User: What is the target here, and which binder do the changes start from?

Advisor: The target is a VRR-NUC domain-containing protein, and the sequence shown may be only one domain of it. The binder is a small designed protein of strands and a helix.

Target sequence: MSSREHAIQNEIRNALADKGLIFRANVGQAWTGTKVSRLAGGKVLIEGARPFTTGLPPGFSDLFGMVPVEITPDMVGQTVAVFVAVEVKDKARATDKQANFLRAVNDNGGRAGVARSADDAVRIVDGGK

Starting binder: MENRHRFFMLPVQPDGELNFALVMPNLFEPTDLWLVFIFRVLGDETSGIYGPPLETEEAAKAEARKVLRVIRRALERRARQ

Predicted complex (target, then binder):
Amino acid sequence: MSSREHAIQNEIRNALADKGLIFRANVGQAWTGTKVSRLAGGKVLIEGARPFTTGLPPGFSDLFGMVPVEITPDMVGQTVAVFVAVEVKDKARATDKQANFLRAVNDNGGRAGVARSADDAVRIVDGGK
Amino acid sequence: MENRHRFFMLPVQPDGELNFALVMPNLFEPTDLWLVFIFRVLGDETSGIYGPPLETEEAAKAEARKVLRVIRRALERRARQ
């Protein structure tokens, strides 16, 4: 990515920072570790699954994520996807970073929380009911 | 319009690392096939992998669950160290 293109992407990320939870594609560490093997041709073998390709298909956007959508009368009958994040704990508390992410999801129209049981998780997914 | 994107997220890691799958129609080729993406996000860094196109949404969901199970177990082992 050129320096000018990187600068434009950063300007876009700044402009979108208050619109939703937005991720940059393909700018981090790949998985390594047990039962994850690297194959020739940029393939990754994860035990029990078909070989995956490292990276993203040509044409995948540089930025992706979620934004909140206010439901208006003209949207009646439409289906929208709601992002869900469930932090599973037995006795421990969520870490500060975990809690910050859950809060970000909730602030951006998603549904997130800490679950200590299946019932907790269902309540989070159903929006606290 | 029908929303055909599905997200499946593993528990957020203590350091804030996110691991999730996206199942969606293959919009990158003129086919009726489905793609599975697996994403890892840590801070400002995101990386992904994607699987071969699959015939049905259900096959893609099943594949996503297989991969996420392996990743989840690896993350749980890391947390115990």
């Amino acid at each position: 990515m050129s320096s000018r293109e990187h600068a434009i992407q950063n300007e876009i990320r700044n402009a979108l920072a208050d619109k939703g939870l937005i991720f940059r594609a393909n700018v981090g560490q790949a998985w390594t570790g047990t039962k994850v093997s690297r194959l020739a041709g940029g393939k990754v073998l994860i035990e029990g699954a078909r070989p995956f390709t490292t990276g993203l298909p040509p044409g995948f956007s540089d930025l992706f994520g979620m934004v909140p959508v206010e439901i208006t009368p003209d949207m009646v009958g439409q289906t929208v996807a709601v992002f869900v994040a469930v932090e599973v704990k037995d006795k421990a508390r969520a870490t500060d970073k975990q809690a910050n992410f859950l809060r970000a999801v909730n602030d951006n129209g998603g549904r997130a929380g800490v679950a200590r049981s299946a019932d907790d998780a269902v309540r989070i997914v159903d929006g606290g009911k | 319009m029908e929303n055909r994107h599905r997200f499946f997220m593993l528990p957020v890691q203590p350091d804030g690392e996110l691991n999730f799958a996206l199942v969606m129609p293959n919009l990158f080729e003129p086919t009726d096939l489905w793609l599975v993406f697996i994403f890892r996000v840590l801070g400002d860094e995101t990386s992904g992998i994607y699987g071969p196109p699959l015939e049905t949404e259900e096959a893609a969901k099943a594949e996503a669950r297989k991969v996420l199970r392996v990743i989840r177990r690896a993350l749980e082992r890391r947390a115990r160290q």

User: How does the starting binder sit on the target?

Advisor: Its strands carry much of the contact. Binder F7 lies against target F83, F20 against target F23 and F64, and F37 and F39 against a patch that includes target L56 and F60. Binder Y50 pairs backbone to backbone with target T53. Charge helps at the edges: binder D44 forms a salt bridge with target R13, and E63, on the helix, hydrogen-bonds through its side chain to the backbone of target R50. Both the structures and the effects discussed here are computer predictions, judged at the binding interface, not laboratory measurements.

User: Take a variant with two changes: F to M at position 28, in a loop, and E to Q at position 63, on the helix. Is it predicted to improve recognition of the target?

Advisor: No, predicted recognition worsens by a wide margin, so the starting design stays the running best. F28 rests on target P57, G59 and F60, while E63 packs on A49 and F52 and bonds to the backbone of R50. Neither replacement has a reliably predicted position. The loss may reflect a missing aromatic ring at 28, a missing charge at 63, or both; the pair can't separate them.

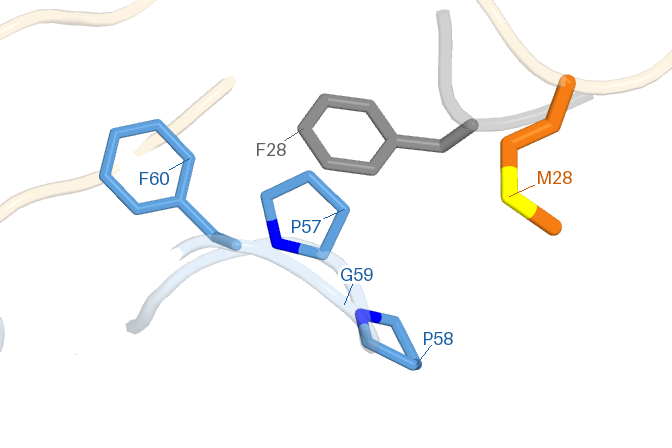
F to M at position 28, near target P57, P58, G59 and F60, with the variant laid onto the earlier pose; the old side chain is gray, the new one orange and the target's residues blue. These views use one predicted model apiece and draw its polar contacts as dashes; the text follows the consensus of the predictions, so the two can differ.

User: How should R to W at position 40, on a central strand, rank against the running best in predicted binding?

Advisor: Below it, by a clear but not extreme margin, so R40 stays. R40 packs against target W31. W40 could in principle stack there too, but the model gives it no dependable placement. One plausible reason is that the swap gives up a long, charged side chain for a bulky, rigid one.

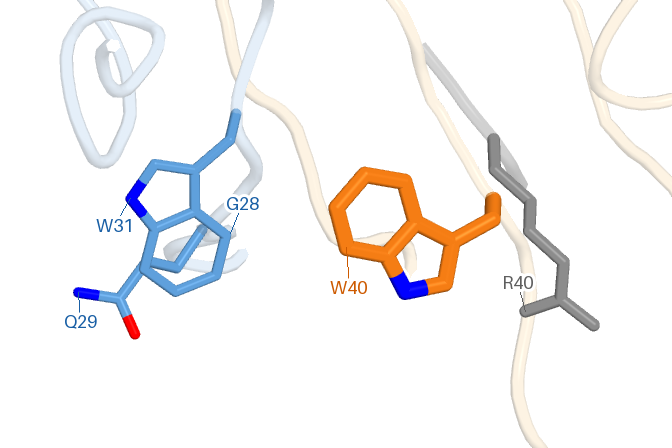
R to W at position 40, with target G28, Q29 and W31.

User: Does T to Y at position 46, on a neighbouring strand, sacrifice predicted binding strength?

Advisor: Yes, a great deal of it, and T46 is kept. That small side chain hydrogen-bonds to the backbone of target R24 and packs on R24 and F64, while its backbone pairs with target N26 and G28. Y46 has no trustworthy modelled position, so the new contacts are unknown. Tyrosine is much larger, and probably doesn't fit where threonine did.

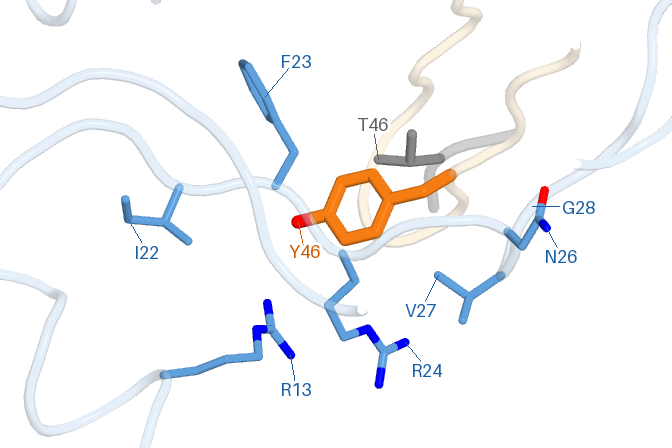
T to Y at position 46, laid onto the earlier pose, with target R13, I22, F23, R24, N26, V27 and G28.

User: Next, H to F at position 5, in a loop, together with S to R at position 47, on a strand. Does that leave predicted binding unchanged?

Advisor: No, it goes up strongly, and this variant becomes the running best. H5 had no steady contact; F5 packs on target F83, V105, N108, G109 and G110. S47 packed on target G28 and bonded to the backbone of Q29; R47 gives up that bond and packs on Q29 and W31. The greasy ring of F5 plausibly suits its new surroundings, but the changes came together, so neither can claim the gain.

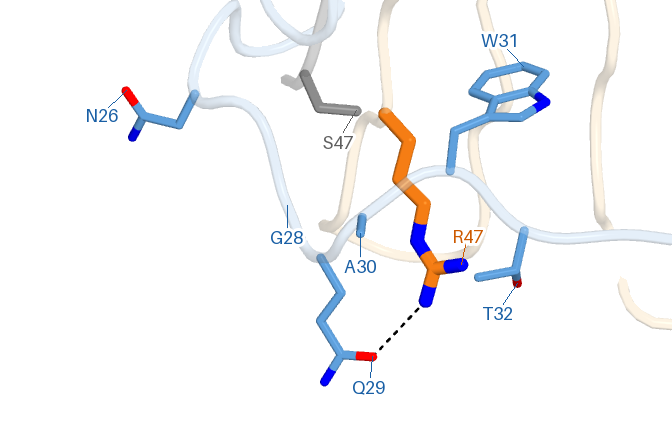
S to R at position 47, with target N26, G28, Q29, A30, W31 and T32.

User: On that new running best, try F to M at position 39, on a strand, and A to I at position 74, on the helix. Does stronger predicted binding result?

Advisor: No, predicted binding weakens, and both changes are dropped. The contacts explain little: M39 still packs on target L56 and F64, as F39 did, and residue 74 only grazes the target before and after. Elsewhere, binder F20 loses its packing on target F64 and M9 its packing on M66. Losing the ring at 39 may matter, but this pair doesn't show it.

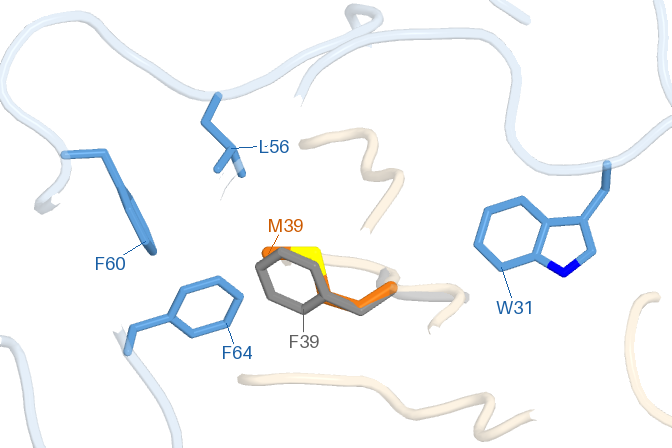
F to M at position 39, with target W31, L56, F60 and F64.

User: Would G to I at position 48, on a strand facing target G55, improve predicted recognition?

Advisor: No, it worsens greatly, so G48 remains. I48 keeps the backbone pairing with target G55 and even adds packing on G55, L56 and F64. Yet contacts fade elsewhere: binder F5 with target G109, F20 with F64, and M24 with F101. The likeliest reading is that isoleucine is too bulky here, so its local contacts cost more than they bring.

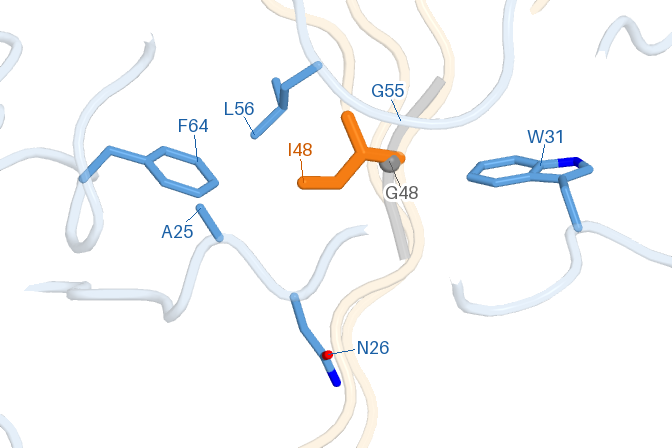
G to I at position 48, with target A25, N26, W31, G55, L56 and F64.

User: How would a variant with R to P at position 47 and E to P at position 55, in a loop, rank against the running best?

Advisor: Below it, by a plain margin in the predictions, and R47 and E55 stay. P47 packs on target G28, Q29 and A30 but no longer reaches W31. Residue 55 has no steady contact either way. Binder T46 also loses its side-chain bond to the backbone of target R24. Proline's lack of a long, charged side chain may hurt at 47, though the change at 55 clouds the cause.

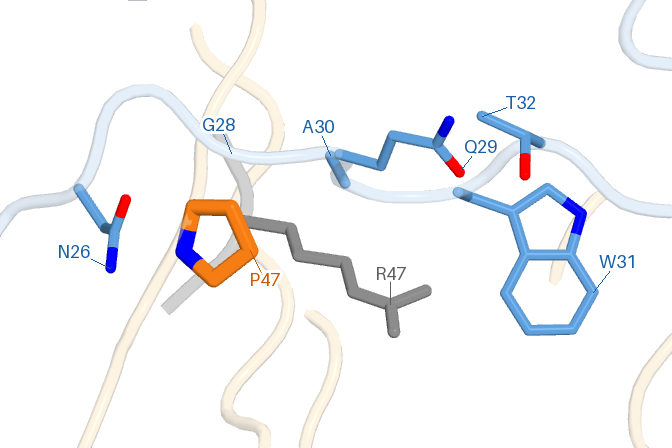
R to P at position 47, with target N26, G28, Q29, A30, W31 and T32.

User: Does F to W at position 28 sacrifice predicted strength?

Advisor: No, predicted strength improves, and W28 joins the running best. The new side chain keeps F28's packing on target P57, F60 and F101 and adds a hydrogen bond to the backbone of P58. Tryptophan is still a broad aromatic, but one that can also hydrogen-bond, which probably accounts for the gain. It comes despite lost packing between binder F20 and target F64, and between M24 and F101.

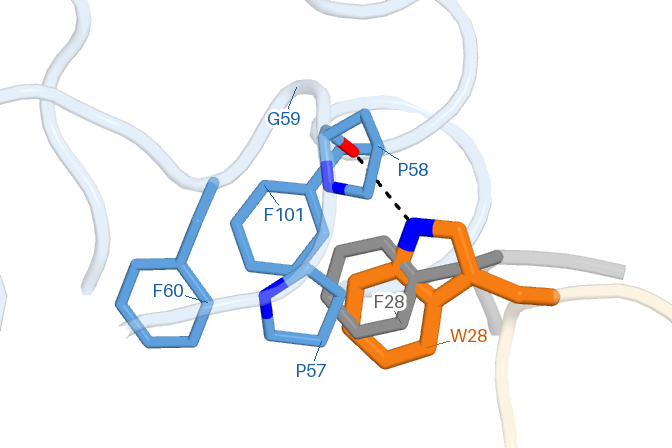
F to W at position 28, with target P57, P58, G59, F60 and F101.

User: Suppose W goes back to F at position 28 while L becomes F at position 42, on a strand. Is predicted binding unchanged?

Advisor: No, it goes down, and the running best stands. F28 keeps the packing on target P57, F60 and F101 but loses the bond to the backbone of P58. The previous variant, which tested position 28 alone, already favours W there, so the reversal likely contributes. Residue 42 has no steady target contact as L or F, and its own share is unknown.

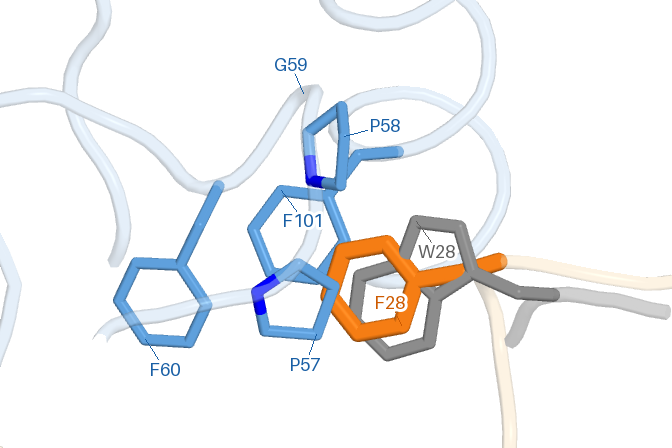
W to F at position 28, paired with L to F at 42, with target P57, P58, G59, F60 and F101.

User: What if W to F at position 28 is paired instead with E to L at position 63, on the helix? Is stronger binding predicted?

Advisor: No, predicted binding weakens, so W28 and E63 stay. F28 again lacks the bond to the backbone of target P58. E63 packs on target A49, R50 and F52, forms a salt bridge with R50 and bonds to its backbone; L63 keeps only the packing on F52. Leucine can't answer R50's positive charge, a likely added cost, though the pair doesn't measure it separately.

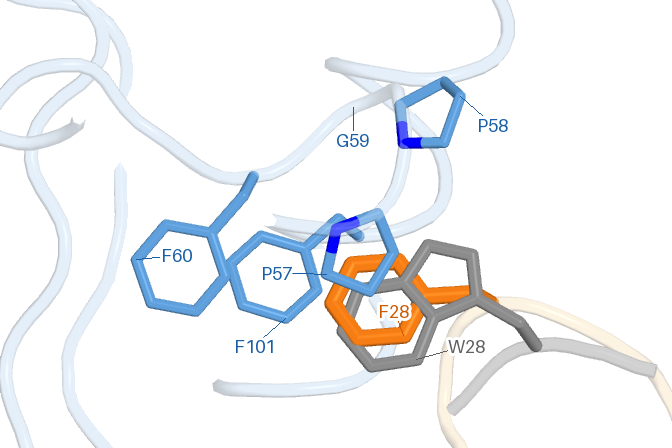
W to F at position 28, paired with E to L at 63, with target P57, P58, G59, F60 and F101.

User: Now L to V at position 22 and G to A at position 48, both on strands. Does predicted recognition improve?

Advisor: Yes, it improves by a plain margin, and both changes are carried forward. V22 packs on target F83 just as L22 did. A48 keeps the backbone pairing with target G55 and adds packing on V27 and L56. Alanine is perhaps small enough to add contact without the crowding suspected of isoleucine, but the credit can't be divided between the two changes.

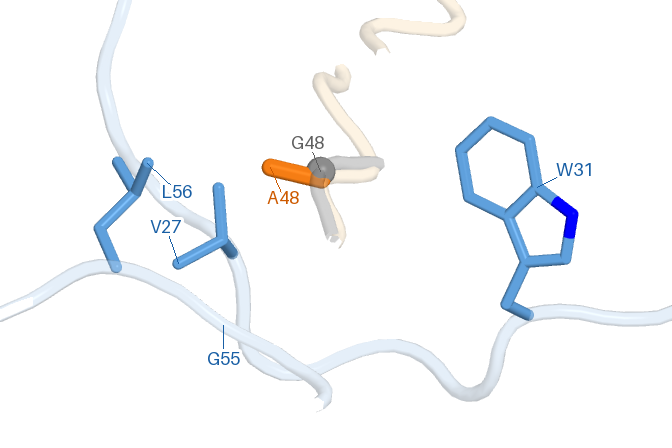
G to A at position 48, with target V27, W31, G55 and L56.

User: How should R to K at position 47 with V to T at position 67, on the helix, rank in predicted binding?

Advisor: Below the running best, by a plain margin, so R47 and V67 stay. K47 packs on target W31 but loses Q29. T67 keeps F52 but loses I46. Binder E63 also loses its packing on target A49 and F52. Threonine is more polar than valine and may suit greasy I46 less well, but either change could be behind the drop.

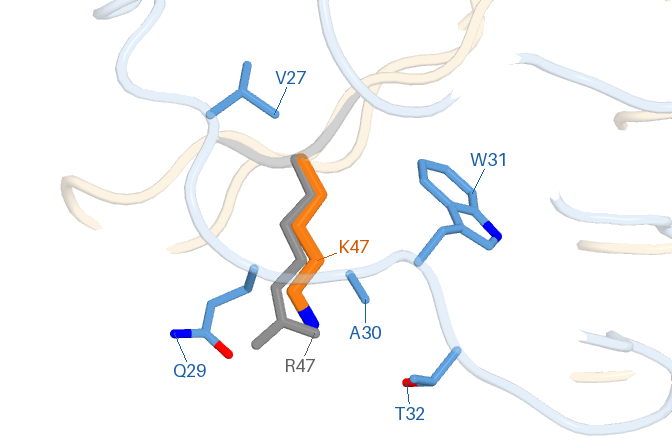
R to K at position 47, with target V27, Q29, A30, W31 and T32.

User: Does F to V at position 37, on a strand, cost predicted strength?

Advisor: Yes, a large amount, and F37 is kept. F37 packs on target L56 and P57; V37 just grazes L56 and leaves P57. Valine is probably too small to fill the space. A salt bridge gained between binder E63 and target R50 doesn't rescue the prediction.

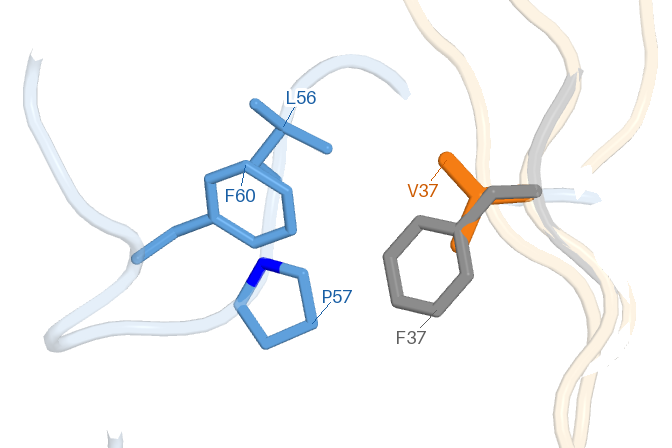
F to V at position 37, with target L56, P57 and F60.

User: Try Y to L at position 50, on a strand, and V to R at position 70, on the helix. Is predicted binding unchanged?

Advisor: No, it falls sharply, so Y50 and V70 remain. L50 keeps its backbone pairing with target T53 but packs only on P57, where Y50 also packed on T53, G55 and L56. V70 packs on target I46; R70 has no steady contact. Putting a charge where a greasy residue met I46 is a likely problem, as is the lost aromatic ring, but their shares can't be told apart.

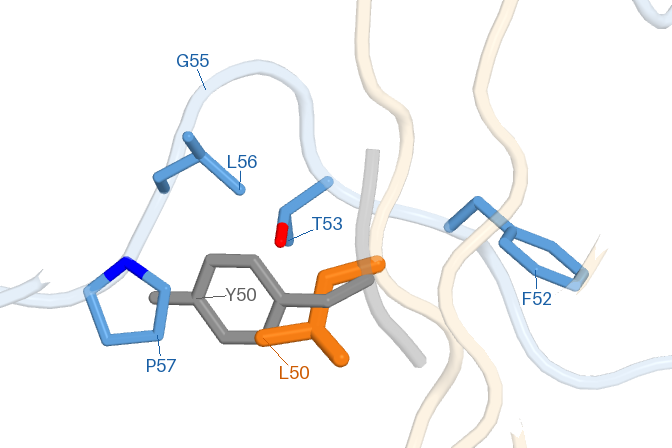
Y to L at position 50, with target F52, T53, G55, L56 and P57.

User: Does F to Q at position 20, on a strand, bring stronger predicted binding?

Advisor: No, predicted binding weakens severely, and F20 stays. In the running best, F20 packs on target F23 and M66. The model offers no firm position for Q20, so its contacts can't be read. A polar side chain is probably a poor substitute for an aromatic one beside such greasy neighbours.

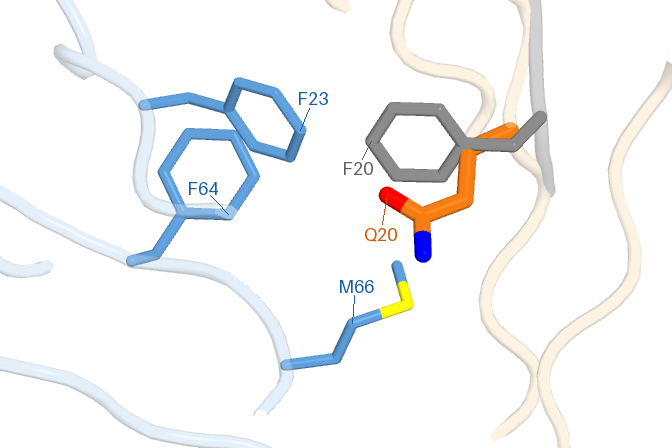
F to Q at position 20, laid onto the earlier pose, with target F23, F64 and M66.

User: Would F to I at position 7, on the first strand, and V to M at position 70, on the helix, improve predicted recognition?

Advisor: No, it worsens greatly, and both changes are dropped. F7 packs on target M66, A81 and F83; I7 keeps only M66. M70 moves from I46 to target E47 and G48. Isoleucine lacks the ring that met F83, which may explain part of the loss, but the change at 70 is mixed in.

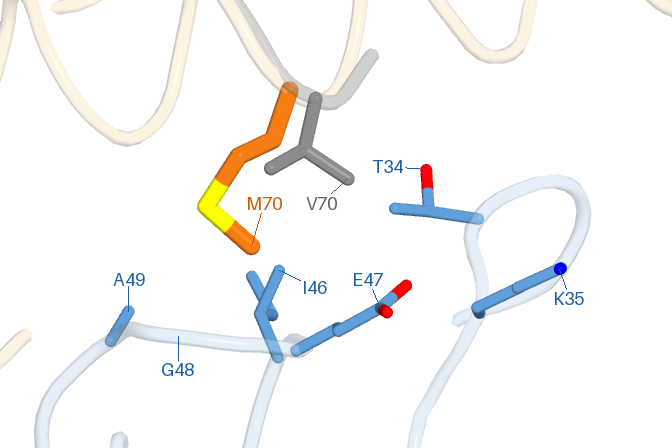
V to M at position 70, with target T34, K35, I46, E47, G48 and A49.

User: Where would F to L at position 5 with F to W at position 37 rank?

Advisor: Far below the running best in the predictions, so both phenylalanines stay. F5 packs on target F83, V105, N108, G109 and G110, and F37 on L56 and P57. Neither L5 nor W37 can be placed with confidence. Leucine loses a ring and tryptophan adds bulk, so either could plausibly disturb the fit; the pair doesn't say which does.

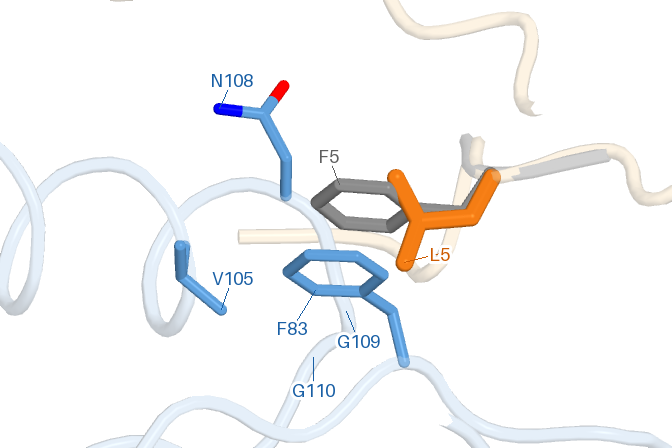
F to L at position 5, laid onto the earlier pose, with target F83, V105, N108, G109 and G110.

User: And F to M at position 39 with I to K at position 49, both on strands: does that sacrifice predicted strength?

Advisor: Yes, heavily, and the running best is unchanged. M39 keeps target F64 but loses L56. I49 packs on target W31, V44, F52 and T53, whereas K49 keeps only F52. Placing a charged lysine among mostly greasy neighbours is a likely cost, though M39 may add to it.

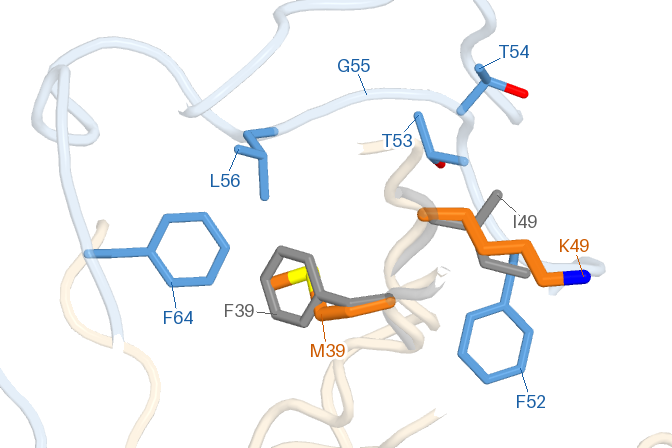
F to M at position 39 and I to K at position 49, with the old binder laid onto the new pose and target F52, T53, T54, G55, L56 and F64.

User: Which design is the overall best, then?

Advisor: It is the running best that carries F5, V22, W28, R47 and A48, predicted to bind far better than the starting design. Whether it binds in reality is unknown.

Final binder: MENRFRFFMLPVQPDGELNFAVVMPNLWEPTDLWLVFIFRVLGDETRAIYGPPLETEEAAKAEARKVLRVIRRALERRARQ

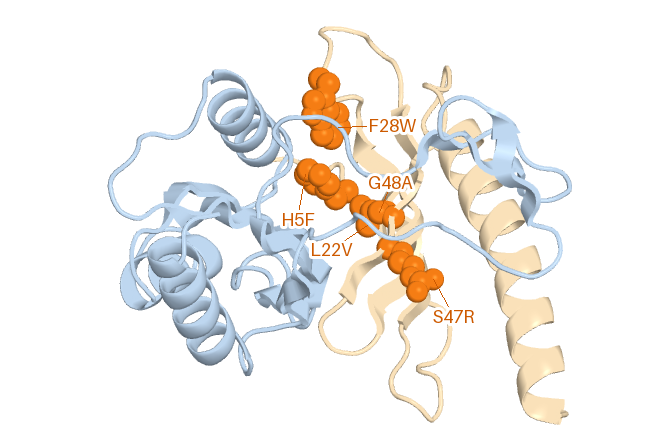
The whole final complex, with the target in pale blue, the binder in pale orange, and the side chains that differ from the start as orange spheres.

User: What does this target want from a binder?

Advisor: The predictions favor aromatic side chains against its greasy surface. F20 and F37 have the clearest support, since Q at 20 and V at 37 each cost a great deal alone. W at 28 beats F in a direct comparison, keeping the packing on target P57, F60 and F101 while bonding to P58's backbone. F5, F7, F39 and Y50 also make broad contacts, but their replacements were tested only in pairs, so the case for each is weaker.

Size matters beside target G55: at 48, isoleucine alone is costly, while alanine arrives in an improved pair. T46 should stay small, given how badly tyrosine fares.

Charge belongs at particular spots. R40 packs on target W31 and is favored over tryptophan. R47 reaches Q29 and W31, and both P and K there appear in weaker pairs. E63 answers target R50, and D44 forms salt bridges with R13 and R24, though no variant tests D44.

Near target I46 and F52, the predictions lean towards keeping I49, V67 and V70 greasy, with the doubt that paired changes leave. What to avoid is polar or undersized replacements for the key aromatics, bulk at 46 or 48, and loss of the charged contacts at the edges.